The target is a bacterial RelE-domain-containing protein: MTYKLVLSDEVRKQLKKMDKHVGLMLAKDMKKRLDGLTNPRQIGKALTGQFKGLWRYRVGSYRVICHIIDDELVVLALEVGHRKEIYK

The starting binder is a nanobody: QVQLQESGGGLVQAGGSLRLSCAASGGYARLIPMAWFRQAPGKAREFAAGISSNGLRTDYEDSVKGRFTISRDNAKNTMYLQMNSLKPEDTAVYYCAALSLRALFGGWREENVHYWGKGTQVTVSS

This is the structural model for those sequences.
Amino acid sequence: MTYKLVLSDEVRKQLKKMDKHVGLMLAKDMKKRLDGLTNPRQIGKALTGQFKGLWRYRVGSYRVICHIIDDELVVLALEVGHRKEIYK
Amino acid sequence: QVQLQESGGGLVQAGGSLRLSCAASGGYARLIPMAWFRQAPGKAREFAAGISSNGLRTDYEDSVKGRFTISRDNAKNTMYLQMNSLKPEDTAVYYCAALSLRALFGGWREENVHYWGKGTQVTVSS
């Protein structure tokens, strides 16, 4: 069983606000890294505190905050940003 | 797309209570931070209360601390604002907002709002 990467409307808006080339490359890198995973929790970092229940992934110099929806086999990207802007 | 609809506003006497609701639909609204903003007559819209997606963090503007309680029921995709000990200065249009996760770092500011409700009027008479 594999998980599908799904981008929230918020992430799609964030990618569109970037330089066009950067946004397209980041979208491709996110798909390459996060789409089709068999165990999304193995490569991600579980967040704590106010973010408990969410997961952080590294995609190059960017960080992606996701929710894992096991019943739908979905990794839902909720936020993306440069590591200096979101999370270390 | 997320759509937000407020309810529960109305007229109440000072010292009274109201409970506002914000029903969210579309997208994955249960997974993002939500907040109440309010706009008093002739004033800018201001933050009143905010809640993280998992409900473990709540924040309040100083003028409402101890009187207002924000909560959410993610099974129903609904956020609530329990308003107690209401004062005439609480009179405002109250807006439901859904925010970027960045609000939990950079504050409950309008620049972090992705979606707004249409607002519900709360009027507190003396």
């Amino acid at each position: 069983m594999t998980y599908k990467l799904v981008l929230s409307d918020e992430v799609r808006k964030q990618l569109k606000k970037m330089d066009k080339h950067v946004g397209l490359m980041l979208a491709k890198d996110m798909k390459k890294r996060l789409d089709g995973l068999t165990n999304p929790r193995q490569i991600g970092k579980a967040l704590t505190g106010q973010f408990k229940g969410l997961w952080r992934y590294r995609v190059g110099s960017y960080r992606v905050i996701c929710h894992i929806i096991d019943d739908e086999l979905v990794v839902l990207a909720l936020e993306v940003g440069h590591r200096k802007e979101i999370y270390k | 797309q997320v759509q937000l609809q407020e309810s529960g506003g109305g007229l109440v006497q000072a010292g009274g209570s109201l409970r506002l609701s914000c029903a969210a639909s579309g997208g994955y609204a249960r997974l993002i931070p939500m907040a109440w903003f309010r706009q008093a007559p002739g004033k800018a819209r201001e933050f009143a209360a905010g809640i993280s997606s998992n409900g473990l963090r709540t924040d309040y503007e100083d003028s409402v601390k101890g009187r207002f309680t924000i909560s959410r029921d993610n099974a129903k995709n609904t956020m609530y604002l329990q308003m107690n000990s209401l004062k005439p200065e609480d009179t405002a249009v109250y807006y439901c907002a859904a925010l970027s996760l960045r609000a939990l770092f950079g504050g409950w500011r309008e620049e972090n709002v992705h979606y707004w409700g249409k607002g519900t009027q709360v009027t507190v008479s003396s």

The site spans hydrophobic strand residues of the target (L54, I65, I69, L76 and L78), the acidic E79, a helix bearing D9, E10 and Q14, and two loops, G49 to K52 and E85 to Y87. The nanobody meets the strands with CDR1 and the first loop with CDR2, while CDR3 reaches the strands, the helix and both loops. Numbering runs sequentially along each chain, with no antibody scheme, and every substitution is in the binder.

All structures and binding effects described here are computed, and none is measured. Each step modifies the incumbent, the best design so far, and is compared with it.

Step 1 changes I to P at position 32 in CDR1 and L to K at position 101 in CDR3. The variant is predicted to bind more weakly. Binder I32 only grazes target L78, whereas L101 rests against target L54, I65, L78 and E79. The variant cannot be placed reliably, so its contacts are unknown. A charge in that largely hydrophobic patch could be costly, as could a proline constraining CDR1.

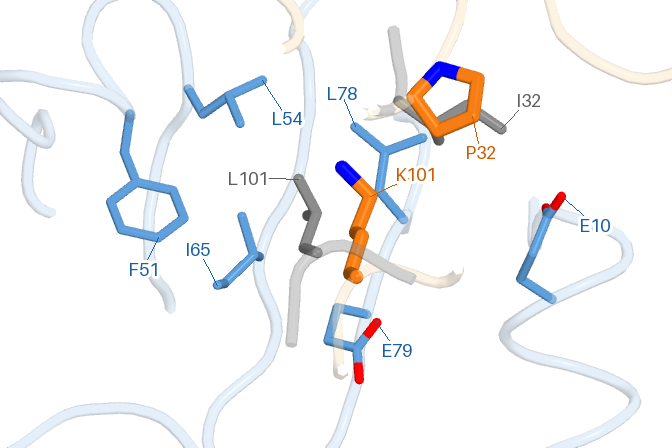
L to K at position 101 and I to P at position 32 are overlaid on the earlier pose, with old side chains gray, new ones orange and target residues, including L54, I65 and L78, blue. Throughout, dashed lines are the polar contacts of just the one model drawn; the discussion ignores those that don't recur across predictions.

Step 2 pairs L to F at position 56 in CDR2 with R to K at position 102 in CDR3, and predicted binding weakens. Binder L56 is peripheral, but R102 forms salt bridges with target E79 and E85 and a hydrogen bond to the V80 backbone. Lysine keeps the charge yet may not reproduce arginine's spread of bonds. With two substitutions and no dependable pose, the cause stays open.

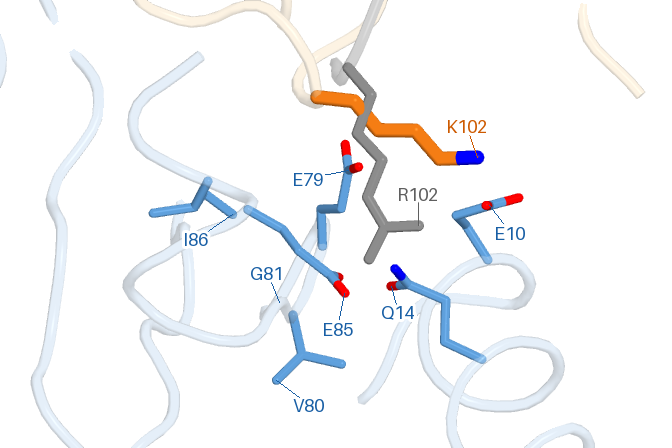
R to K at position 102 is shown with target E79, V80 and E85.

Step 3, L to R at position 56 alone, gives a design predicted to bind more weakly. The leucine merely brushes target G49 and K52, and the arginine's placement is uncertain, so the contacts do not explain the loss.

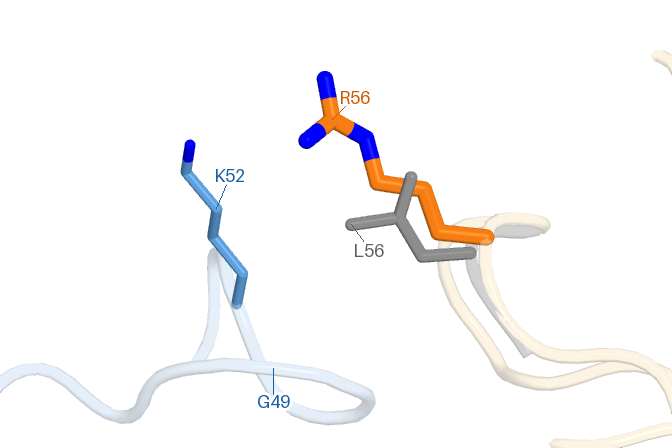
L to R at position 56 is overlaid on the earlier pose beside target G49 and K52.

Step 4 makes L to R at position 31 in CDR1 and S to I at position 100 in CDR3. The prediction is weaker binding. Binder L31 lies against target H67 and L78, and S100 hydrogen-bonds to target E79. No trustworthy pose emerges, but either substitution could hurt: one puts charge on a mostly nonpolar surface, and the other removes a bonding hydroxyl.

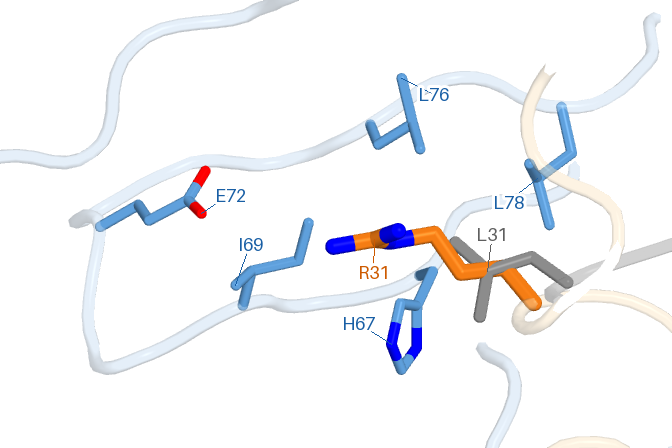
L to R at position 31 is shown with target H67, I69 and L78.

Step 5 combines L to A at position 56 with Y to L at position 115 in CDR3, and is predicted to bind more weakly. Both original residues make only glancing contact, Y115 with target D9. The variant has no reliable pose and the loss is unexplained. The starting design remains the incumbent.

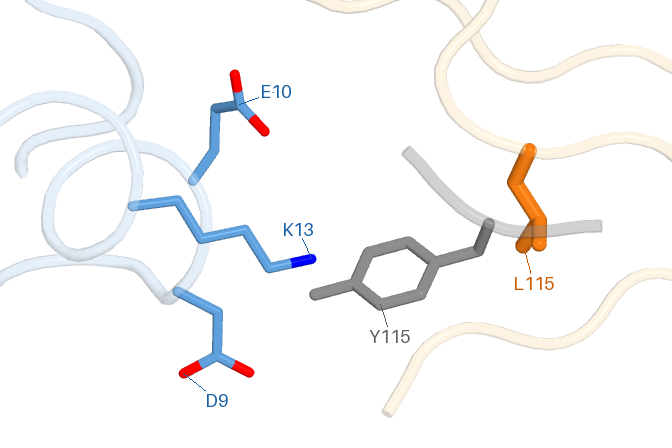
Y to L at position 115 appears beside target D9, E10 and K13.

Step 6 changes R to G at position 57 in CDR2 and H to F at position 114 in CDR3. This design is predicted to bind far more tightly and becomes the incumbent. Glycine gives up the arginine's hydrogen bond and most of its contact with target Q50, which binder N54 now leans against. F114 keeps the histidine's contact with target E10 and adds Q14. Binder L101 gains a backbone hydrogen bond to target E79 and loses its packing against L78. Fuller coverage of the helix or a resettled CDR2 may be responsible, but the two cannot be separated.

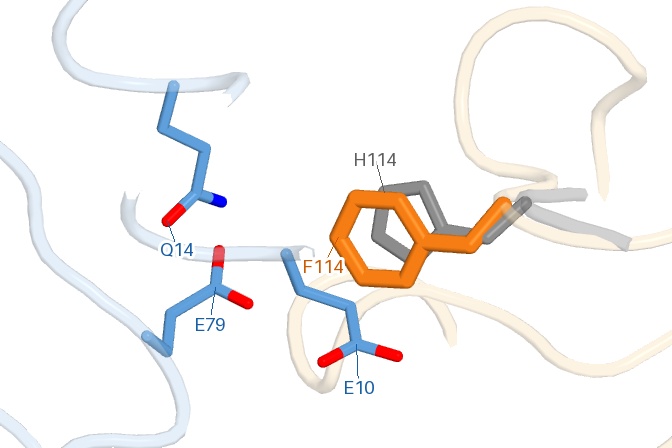
H to F at position 114 is shown with target E10, Q14 and E79.

Step 7 makes S to R at position 100, and predicted binding falls sharply. The serine hydrogen-bonds to target E79. Arginine would complement that charge, yet the variant cannot be confidently placed, which suggests that a compact side chain matters more here than an opposite charge.

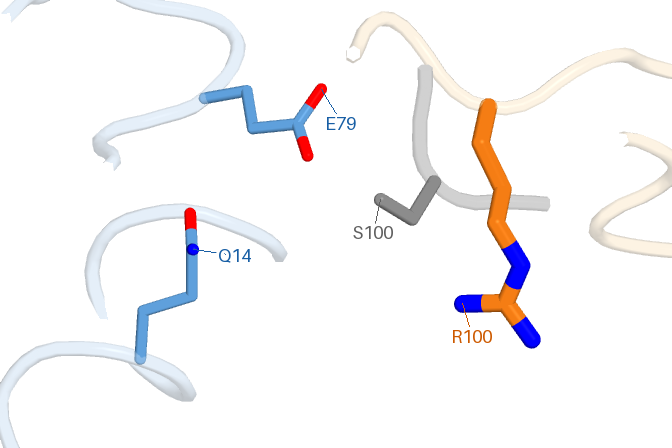
S to R at position 100 appears with target Q14 and E79.

Step 8 joins S to T at position 53 in CDR2 with L to K at position 101. The result is predicted to bind far more weakly. Binder S53 has no steady partner, while L101 sits against target L54, I65 and E79. The new contacts are unknown. Burying lysine is the likelier problem, as in step 1, though neither step isolates it.

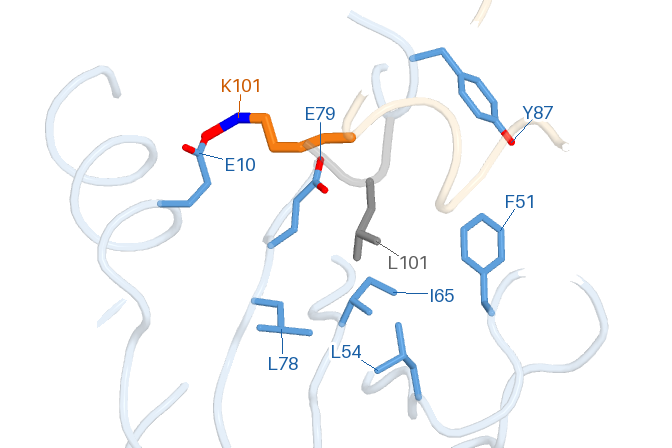
L to K at position 101 is shown among target L54, I65, L78 and E79.

Step 9 introduces R to G at position 102 and F to Q at position 114, with much weaker binding predicted. Glycine cannot form the arginine's salt bridges to target E79 and E85, and glutamine lacks the ring that covers target E10 and Q14. Either loss could matter, and there is no dependable pose to consult.

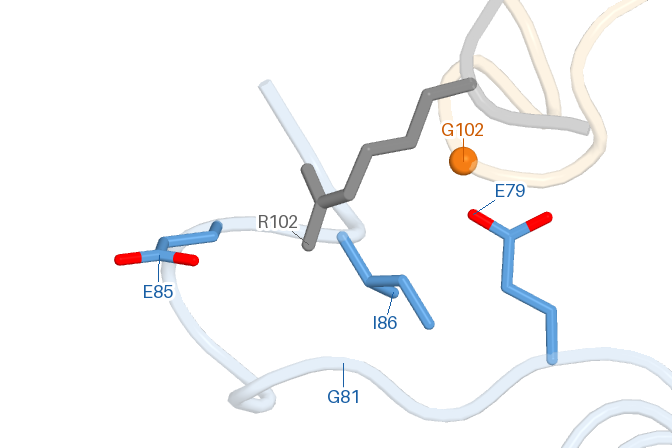
R to G at position 102 appears with target E79 and E85.

Step 10 changes F to L at position 105 in CDR3. It is predicted to bind more tightly and is carried forward. Phenylalanine touches target F51 and Y87, whereas leucine in this model touches only F51. The contacts alone do not explain the gain, although a smaller hydrophobic side chain may fit more easily between the target's loops.

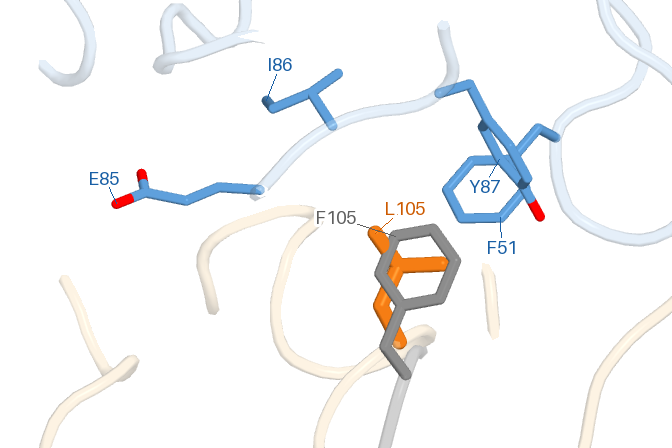
F to L at position 105 is shown with target F51, I86 and Y87.

Step 11 makes Y to R at position 28 and L to F at position 31, both in CDR1. Predicted binding is far weaker. Position 28 keeps target L76 but trades I69 for S8, while F31 adds target I69 and L76 to the leucine's H67 and L78. Elsewhere, binder Q1 loses its backbone hydrogen bond to target D9, and binder R102 its salt bridge to target E85. The added charge or bulk may shift the whole nanobody, outweighing the broader local packing.

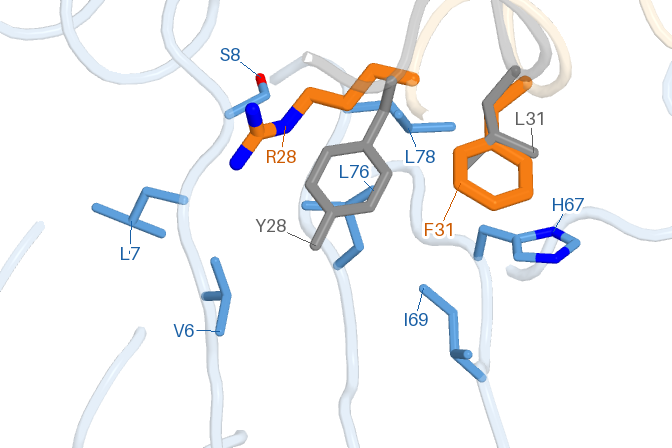
Y to R at position 28 and L to F at position 31 appear with target S8, H67, I69, L76 and L78.

Step 12 combines I to L at position 32 with S to G at position 53. The pair is predicted to tighten binding, and both join the incumbent. Binder I32 skims target E10 and L78, L32 skims only E10, and position 53 has no stable contact before or after. Direct contacts offer no explanation, so an effect on loop shape is possible.

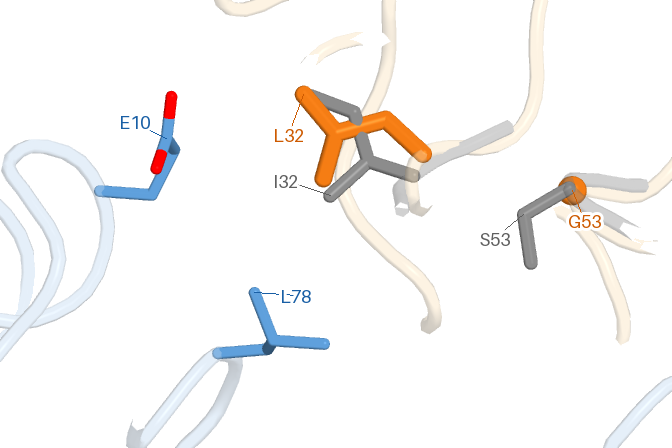
I to L at position 32 and S to G at position 53 are shown with target E10 and L78.

Step 13 makes G to S at position 55 and L to R at position 56, both in CDR2. Predicted binding is essentially unchanged, and the incumbent stays. Position 55 remains without a steady partner. Where leucine brushes target G49 and Q50, arginine lies against G49 and K52, close to the lysine's like charge, and binder L105 loses a contact that the incumbent makes with target I86. Gains and losses may cancel. The contrast with step 3 suggests that this arginine's effect depends on the surrounding sequence.

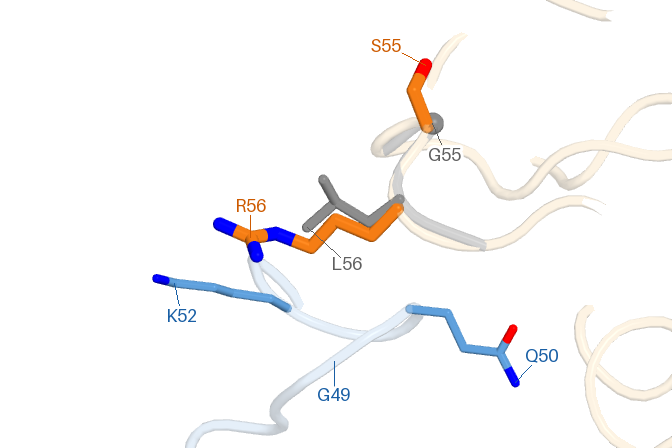
G to S at position 55 and L to R at position 56 appear with target G49, Q50 and K52.

Step 14, G to L at position 57 with Y to L at position 115, is predicted to bind much more weakly. In the incumbent, G57 hardly reaches target Q50, but Y115 now both rests on target E10 and hydrogen-bonds to it. Leucine's side chain cannot make that bond, and bulk at position 57 might disturb CDR2. The variant's pose is too uncertain to confirm either idea.

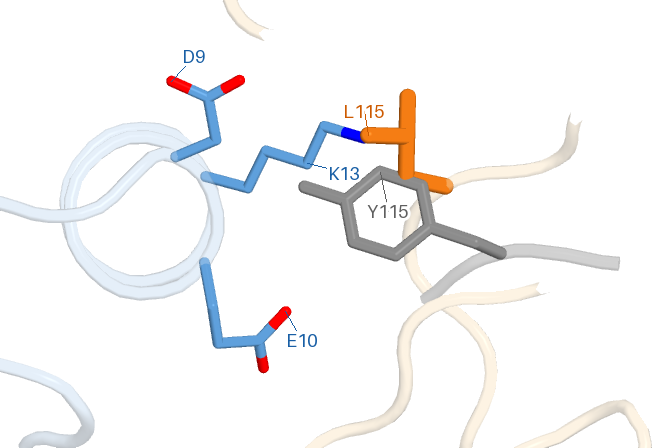
Y to L at position 115 is shown with target D9, E10 and K13.

Step 15 changes Y to L at position 28 and S to N at position 100. A large loss in predicted binding follows. Binder Y28 covers target I69 and L76, and S100 bonds to target E79. No reliable pose results, but leucine may cover less surface, and asparagine may be too large for the serine's place.

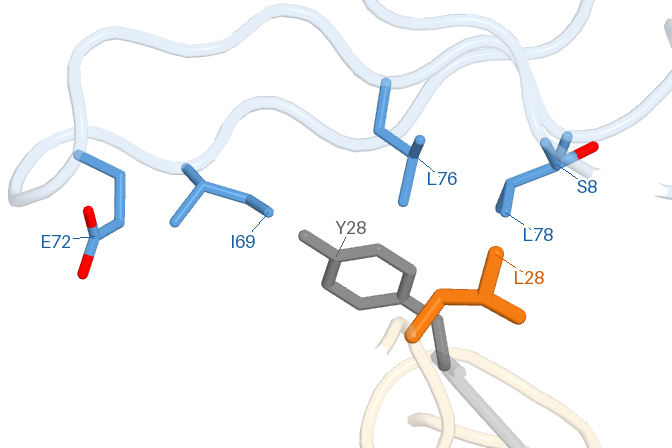
Y to L at position 28 appears with target I69 and L76.

Step 16 makes G to S at position 106 in CDR3. The variant is predicted to bind about as tightly as the incumbent and is not kept. Neither residue steadily touches the target. Binder R102 loses its packing against target E79, apparently at little cost.

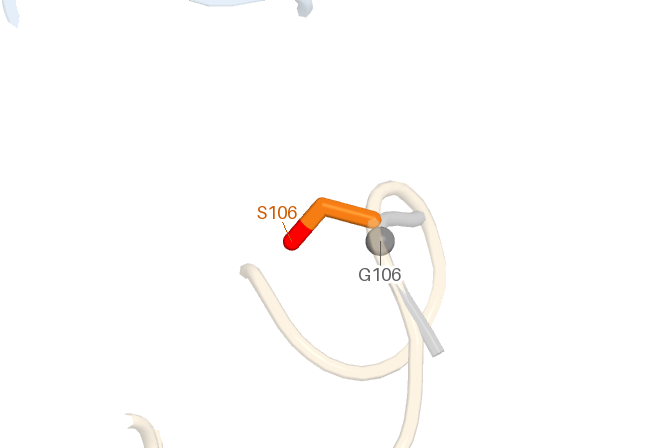
G to S at position 106 is shown with no target residue close enough to draw.

Step 17 pairs L to V at position 101 with Y to N at position 115, and the design is predicted to bind far more weakly. Valine keeps the packing and backbone hydrogen bond with target E79, but meets F51 in place of L54 and I65. N115 loses the tyrosine's hold on target E10. Binder S52 and N54 also stop packing against target Q50, and N54 loses its bond to the target's G49 backbone. The two shorter side chains together seem to loosen the interface well beyond CDR3.

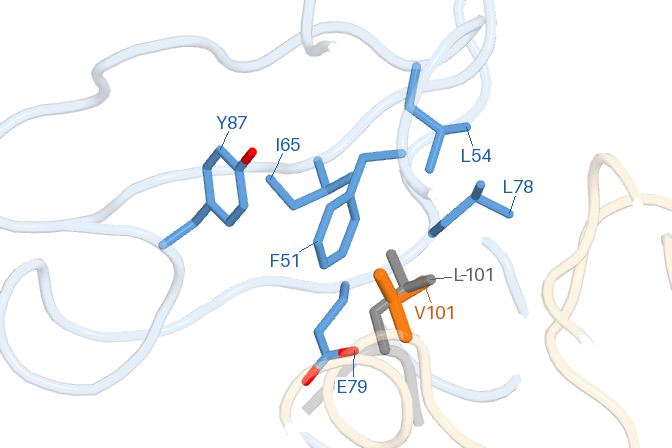
L to V at position 101 is shown among target F51, L54, I65 and E79.

The best design overall comes from step 12: QVQLQESGGGLVQAGGSLRLSCAASGGYARLLPMAWFRQAPGKAREFAAGISGNGLGTDYEDSVKGRFTISRDNAKNTMYLQMNSLKPEDTAVYYCAALSLRALLGGWREENVFYWGKGTQVTVSS

It carries I to L at position 32, S to G at position 53, R to G at position 57, F to L at position 105 and H to F at position 114. It is predicted to bind far more tightly than the start, with moderate confidence in the modelled interface.

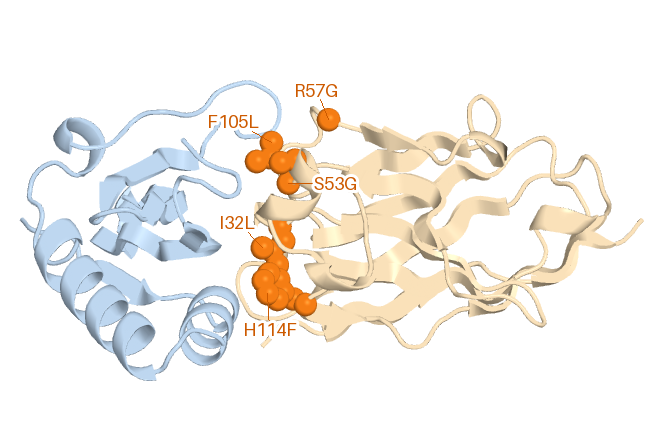
The final complex shows the target in pale blue and the binder in pale orange, with side chains that differ from the start as orange spheres.

The predictions favor a binder that covers the target's strands with hydrophobic side chains: Y28 over target I69 and L76, L31 over H67 and L78, and L101 over L54 and I65. Beside these, they favor the binder's small S100 hydroxyl for target E79 and its R102 for both E79 and E85. At the target's loops, binder N54 bonds to the backbone of G49, Q50 and K52, while binder L104 and L105 cover F51, with leucine preferred to phenylalanine at 105. Aromatic residues at binder positions 114 and 115 suit the helix around target E10. The glycines at 53 and 57 and the leucine at 32 are worth keeping, though none is tested alone. The clearest thing to avoid is arginine at 100. Paired substitutions also argue, less directly, against charge at 28, 31 or 101, shorter side chains at 28, 101 or 115, and replacing S100 or R102.